Fitting a minibinder to a nuclease toxin domain

The surface this binder covers is made of loops and a few strand residues, with lysines and arginines in one region and histidines, a tryptophan and polar side chains in another. It belongs to an HNH/Endo VII superfamily nuclease toxins domain-containing protein from Jiangella anatolica. All structures and binding outcomes here come from computation, and none is measured.

The target sequence, which may be one domain of the protein: MCGTPAPNLTPEGAGRSGAFNQAKRDSGVPTSMSPSRVLPNVNKRDKVQPGRRYEWDLPSAGGGTRTVVIRDDSKGHFWGPGNSQNRGPHFNTQDGGHYDY

The starting minibinder, 79 residues long: SLRRRAIRALEEIAEEEDDEEIARGARMGAEAVRTLDEQAKYMLRGLVDHLALDAEEESLLREVIRIYESSDYRRRLAQ

A model of the two together, with the target as the first chain:
């Protein structure tokens, strides 16, 4: 969707840990479960970006395993004064959810 | 031209970023440069300051930003 930033899915007043826990809940990760891996935030060009990538290996409903990814965009992004696309630090989920902190 | 090279670089960034909001920022930057929009300098600054770009990309975008800081940027970038 061009021009409209993704809505913030963090519960009101929850802070960074609440944002992370909500991203985990929405992704089907138990909030007490530590990541299987914590990796650098690497883009499609194989360049390390600010932030981190958290991965969990979880059982799949059809058998086998699935990997859940939550990305931490710890710097956010700024496009100019008053730009509606500006966003501070946040987590992203694979389905495009955004969790501001 | 400098302008066209910058637009190409921004479009490539947009195609290769996983975060749709970053990709959108790069596409906004490309369009702003294409239309000589004064807001382009902020979009390019956002990419340069907050993403790890290779040296060639960073140098190119910083040069365009520098031109945007002049009062005749429209003329200089139209060439």
């Amino acid at each position: 969707m061009c021009g409209t930033p993704a809505p913030n899915l963090t519960p009101e007043g929850a802070g960074r840990s609440g944002a992370f826990n909500q991203a985990k809940r929405d992704s089907g990760v138990p909030t007490s479960m530590s990541p299987s891996r914590v990796l650098p935030n690497v883009n499609k060009r194989d360049k390390v970006q600010p932030g981190r990538r958290y991965e969990w290996d979880l059982p799949s409903a059809g058998g086998g395993t699935r990997t859940v990814v939550i990305r931490d965009d710890s710097k956010g992004h700024f496009w100019g004064p008053g730009n509606s696309q500006n966003r501070g630090p946040h987590f992203n989920t694979q389905d495009g959810g955004h969790y501001d902190y | 031209s400098l302008r066209r090279r910058a637009i190409r670089a921004l479009e490539e960034i947009a195609e290769e970023e996983d975060d749709e909001e970053i990709a959108r920022g790069a596409r906004m930057g490309a369009e702003a440069v294409r239309t000589l929009d004064e807001q382009a300098k902020y979009m390019l600054r956002g990419l340069v300051d907050h993403l790890a770009l290779d040296a060639e990309e960073e140098s190119l975008l910083r040069e365009v930003i520098r031109i945007y800081e002049s009062s005749d940027y429209r003329r200089r970038l139209a060439q």

At the outset, the binder's Glu16, Asp18 and Asp19 form salt bridges with the target's Arg45, Lys44 and Arg71, respectively. The binder's second and third helices lie against the target loop carrying His77, Trp79 and Gln85. Each design is made from the best one so far, called the parent sequence, and compared with it.

The first design, R24S, leaves predicted affinity about the same. In the binder's second helix, Arg24 rests against the target's Gln85 and hydrogen-bonds to it. Serine keeps a hydrogen bond with a much smaller side chain, which suggests that arginine's length and charge offer little net benefit. The parent sequence stays as it is.

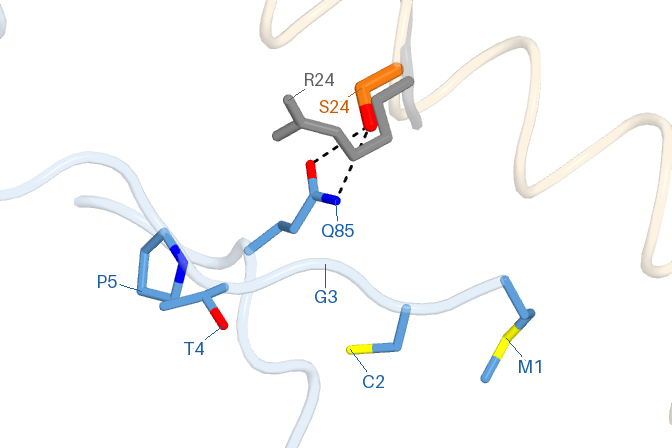
R24S is shown near the target's Cys2 and Gln85, with the old side chain in gray, the new one in orange and target residues in blue. The close-ups each come from a single predicted structure, whose polar contacts are dashed; the discussion ignores those that don't recur across predictions.

L47H+D54E is predicted to impair binding. Leu47, in the binder's third helix, lies against the target's Trp79, while the binder's loop residue Asp54 only grazes the target's Lys47. The new design cannot be placed reliably on the target. A polar histidine may be a poorer partner than leucine for the tryptophan ring, but the two substitutions cannot be judged separately.

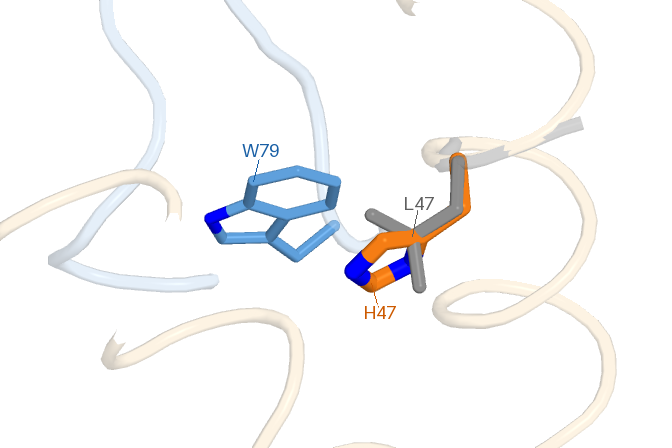
L47H is shown beside the target's Trp79.

With D18W+E21W, predicted affinity falls sharply. The binder's loop residue Asp18 pairs with the target's Lys44. Glu21, in the second helix, forms a salt bridge with the target's Arg87 and hydrogen-bonds to its His77 and the backbone of its Ala6. No dependable binding arrangement emerges with the tryptophans. Losing two negative charges and adding two bulky rings could both be costly on such a polar surface.

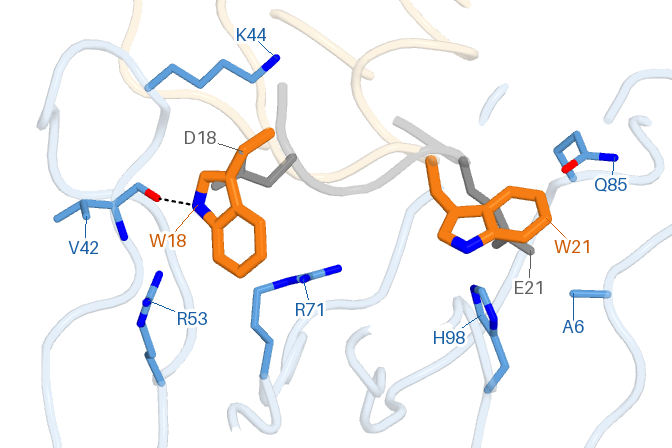
D18W+E21W is shown with target residues including Ala6, Lys44, Arg71 and His98.

M43E is expected to be a much weaker binder. Met43, in the binder's third helix, makes only light contact with the target's Trp79 and Asn83, and the glutamate version has no clear position on the target. So faint a contact does not explain so large a loss, although a charge may be hard to accommodate in a partly buried spot near tryptophan.

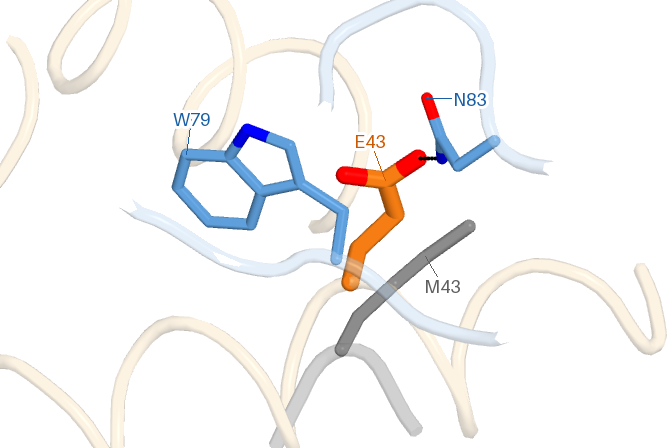
M43E is shown with the target's Trp79 and Asn83.

Predicted affinity decreases with D18P. This removes the binder carboxylate that pairs with the target's Lys44 and leaves the docking uncertain. Both designs that replace Asp18 fare worse, consistent with a useful salt bridge in this parent sequence, though proline could also distort the loop by restricting its backbone.

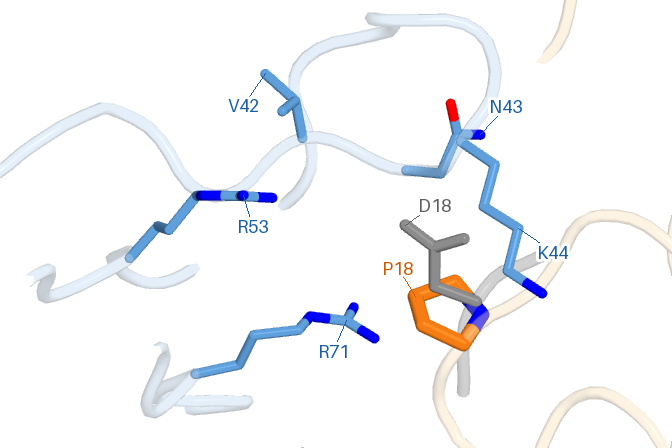
D18P is shown with target residues including Asn43, Lys44 and Arg71.

E15V makes no appreciable difference to predicted binding. Position 15, in the binder's first helix, only brushes the target's Lys44 as either glutamate or valine, so its side chain seems to matter little. Glu15 is retained.

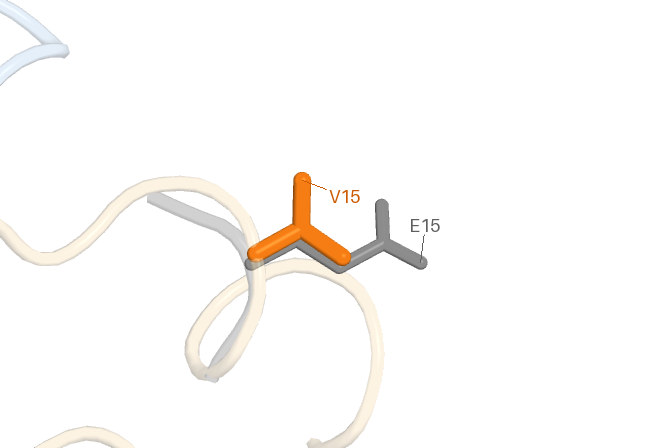
E15V is shown with no target residue close enough to draw.

With E21D, predicted affinity rises. Shortening this second-helix side chain by one carbon gives up the salt bridge to the target's Arg87 and the hydrogen bond to its Ala6. Aspartate keeps the hydrogen bond to the target's His77 and adds bonds to its His90 and His98. Elsewhere, the binder's Glu15 gains a backbone hydrogen bond to the target's Lys44. The charge is unchanged, so the likely advantage is geometry: the shorter reach appears to seat the carboxylate among the histidines. This design becomes the parent sequence.

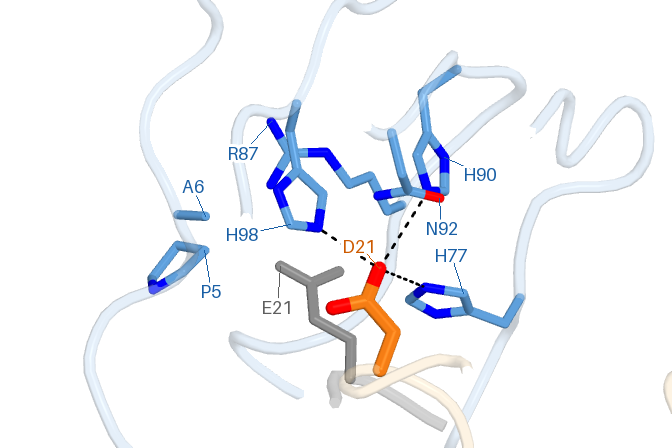
E21D is shown with target residues including His77, Arg87, His90 and His98.

H50Q is about level with the parent sequence by the score. His50, in the binder's third helix, hydrogen-bonds to the backbone of the target's Gly76. Glutamine instead bonds to the target's His77 and lies against that residue and Trp79. One set of contacts seems to compensate for the other, and the substitution is not carried forward.

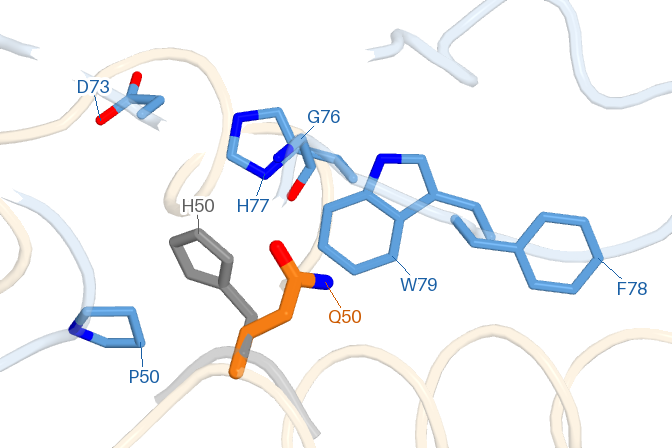
H50Q is shown with target residues including Gly76, His77 and Trp79.

E20S is predicted to impair binding severely. Neither glutamate nor serine at this position in the binder's second helix makes a steady contact with the target, so the contacts do not explain the result. One possibility is that Glu20 helps shape the beginning of the helix, which positions its neighbor Asp21.

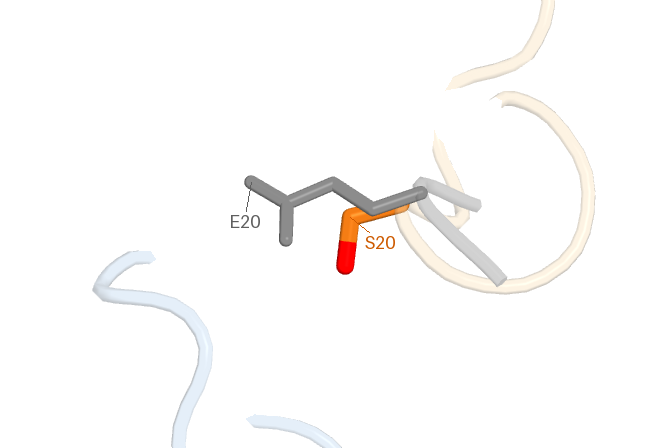
E20S is shown with no target residue near enough to include.

For D21L, predicted affinity decreases steeply. Leucine's side chain cannot make the hydrogen bonds that the binder's Asp21 forms with the target's His77, His90 and His98, and the design has no reliable placement. The two side chains have a similar branched shape, so the loss suggests that this site needs polar chemistry as well as a suitable size.

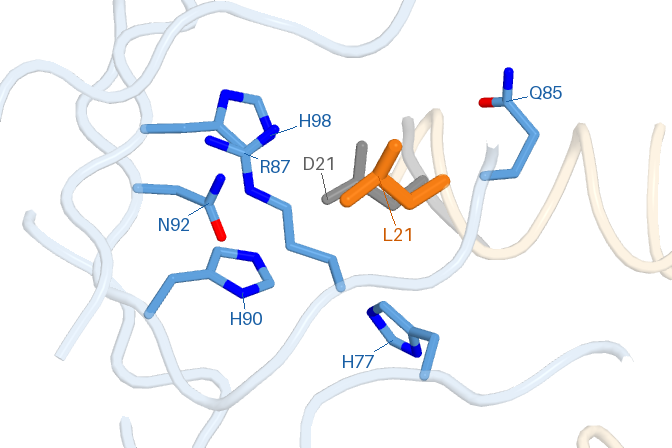
D21L is shown among target residues including His77, His90 and His98.

I22P is inferior by the score. Ile22, in the binder's second helix, sits against the target's His77 and Trp79, whereas proline keeps only a glancing contact with Trp79. Reduced coverage of these rings probably contributes, and proline may also alter the helix.

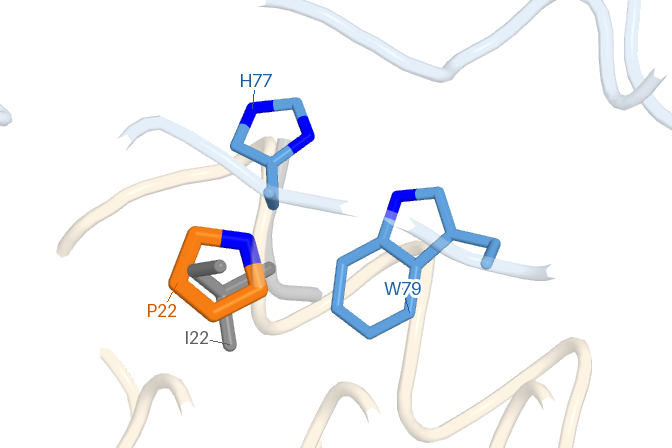
I22P is shown beside the target's His77 and Trp79.

Predicted affinity holds roughly steady with I13W. In the binder's first helix, Ile13 just reaches the target's Arg45, and tryptophan finds no lasting contact. Backbone hydrogen bonds from the binder's Glu15 and Ala52 to the target's Lys44 and Gln49 also disappear, apparently at little cost. The parent sequence keeps Ile13.

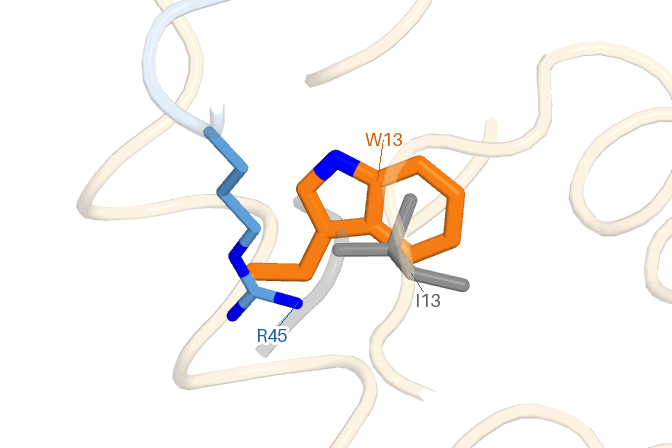
I13W is shown with the target's Arg45.

E31R is expected to bind about as well as the parent sequence. Neither side chain at this second-helix position engages the target consistently, which may be why even a charge reversal is tolerated. The substitution is not kept.

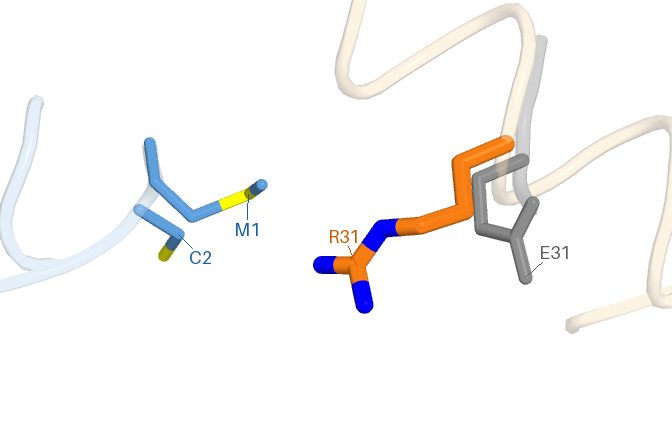
E31R is shown with the target's Met1 and Cys2.

G46H+A52G is predicted to improve binding. Gly46, in the binder's third helix, scarcely meets the target's Phe78 and Trp79. Histidine supplies a ring that lies against the target's His77 and Trp79 and hydrogen-bonds to His77. In the binder's following loop, Gly52 loses the backbone hydrogen bond that alanine makes to the target's Gln49 and only skims its Arg45 and Lys47.

Other contacts shift too. The binder's Glu16 takes over from Glu15 in making a backbone hydrogen bond to the target's Lys44, and the binder's Asp49 gains one to the target's Lys47. The binder's Met28 now reaches the target's Asn83, while Leu51 of the binder no longer rests on the target's Gln49. The new histidine ring is a plausible source of the gain, but neither substitution is tested alone. Both enter the parent sequence.

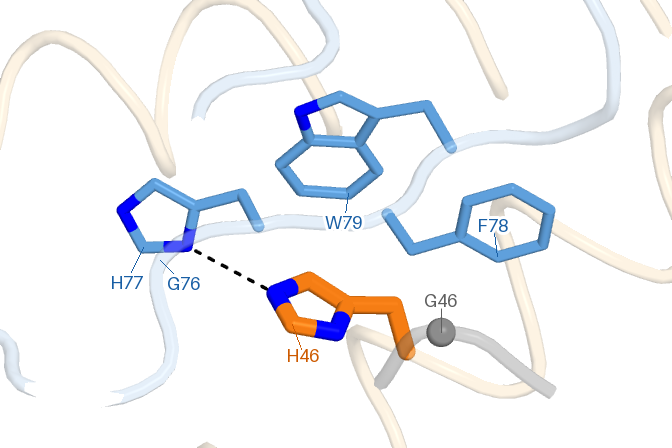
G46H is shown with the target's Gly76, His77, Phe78 and Trp79.

With I22R, predicted affinity falls. The binder's Ile22 contacts the target's Trp79 in this parent sequence. Arginine leaves that ring, forming a salt bridge with the target's Asp73, hydrogen bonds to its Gln49 and Pro50 backbone, and a contact with its His77. The binder's Asp18 also settles against the target's Lys44, but the binder's Met28, Asp49 and His50 lose their respective contacts with the target's Asn83, Lys47 and Asn43. Together with I22P, this suggests that nonpolar contact with Trp79 is worth more here than new polar bonds. Ile22 stays.

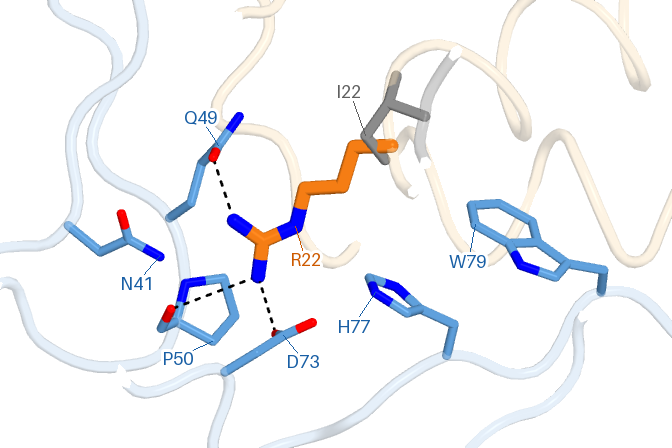
I22R is shown with target residues including Gln49, Asp73, His77 and Trp79.

R24I is expected to be a stronger binder. In the second helix, arginine's hydrogen bond to the target's Gln85 gives way to nonpolar contact with the same residue, and the binder's Glu16 loses its salt bridge to the target's Arg45. Since serine keeps a hydrogen bond without a gain in the earlier design, the benefit may come from isoleucine's fit against the glutamine more than from removing a charge. The substitution joins the parent sequence.

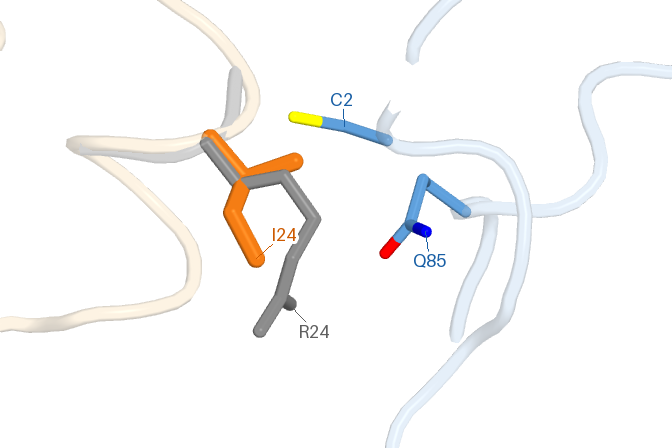
R24I is shown with the target's Cys2 and Gln85.

Predicted affinity decreases with Q39M. Gln39, in the binder's third helix, lightly touches the target's Trp79, Gly80 and Pro81, and methionine still grazes Trp79 and Pro81. These faint contacts explain little, though the loss of the backbone hydrogen bond between the binder's Asp49 and the target's Lys47 may signal a wider shift. Gln39 is retained.

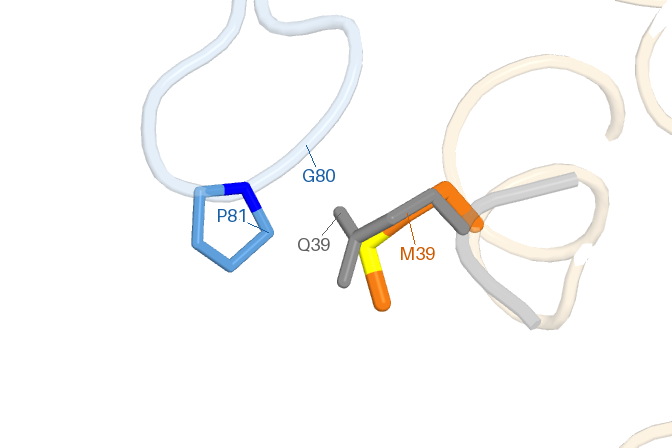
Q39M is shown with the target's Gly80 and Pro81.

The best design overall carries E21D+R24I+G46H+A52G. It is far superior to the starting design by the score, and its interface is predicted with confidence.

The final sequence: SLRRRAIRALEEIAEEEDDEDIAIGARMGAEAVRTLDEQAKYMLRHLVDHLGLDAEEESLLREVIRIYESSDYRRRLAQ

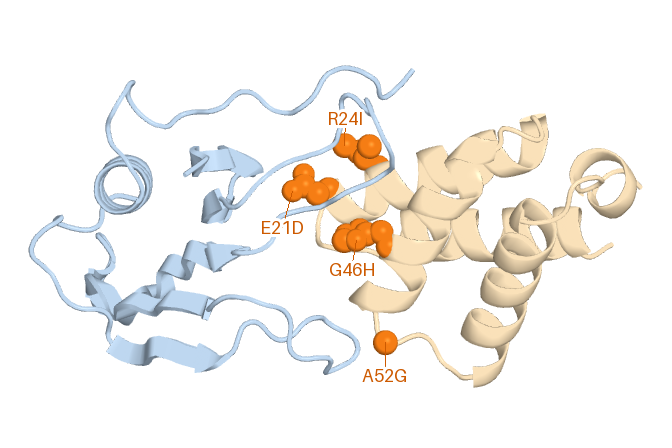
The whole final complex is shown with the target in pale blue, the binder in pale orange and the side chains that differ from the start as orange spheres.

On this target, the predictions favor a short acidic side chain at binder position 21, nestled among the target's His77, His90 and His98. They also favor uncharged, mostly nonpolar company for the target's Trp79, supplied by the binder's Ile22, Met28, Met43 and Leu47. Histidine at binder position 46, favored together with Gly52, adds a ring and a hydrogen bond beside that cluster, and isoleucine at position 24 suits the target's Gln85. Toward the basic region, the binder keeps an acidic loop, with Glu17 and Asp19 pairing with the target's Arg45 and Arg71 in the final model.

The predictions disfavor hydrophobic side chains at binder position 21, proline at 18 or 22, and a charge in place of Ile22 or Met43. They also favor keeping the binder's Glu20 and Gln39, even though these residues make little or no contact with the target.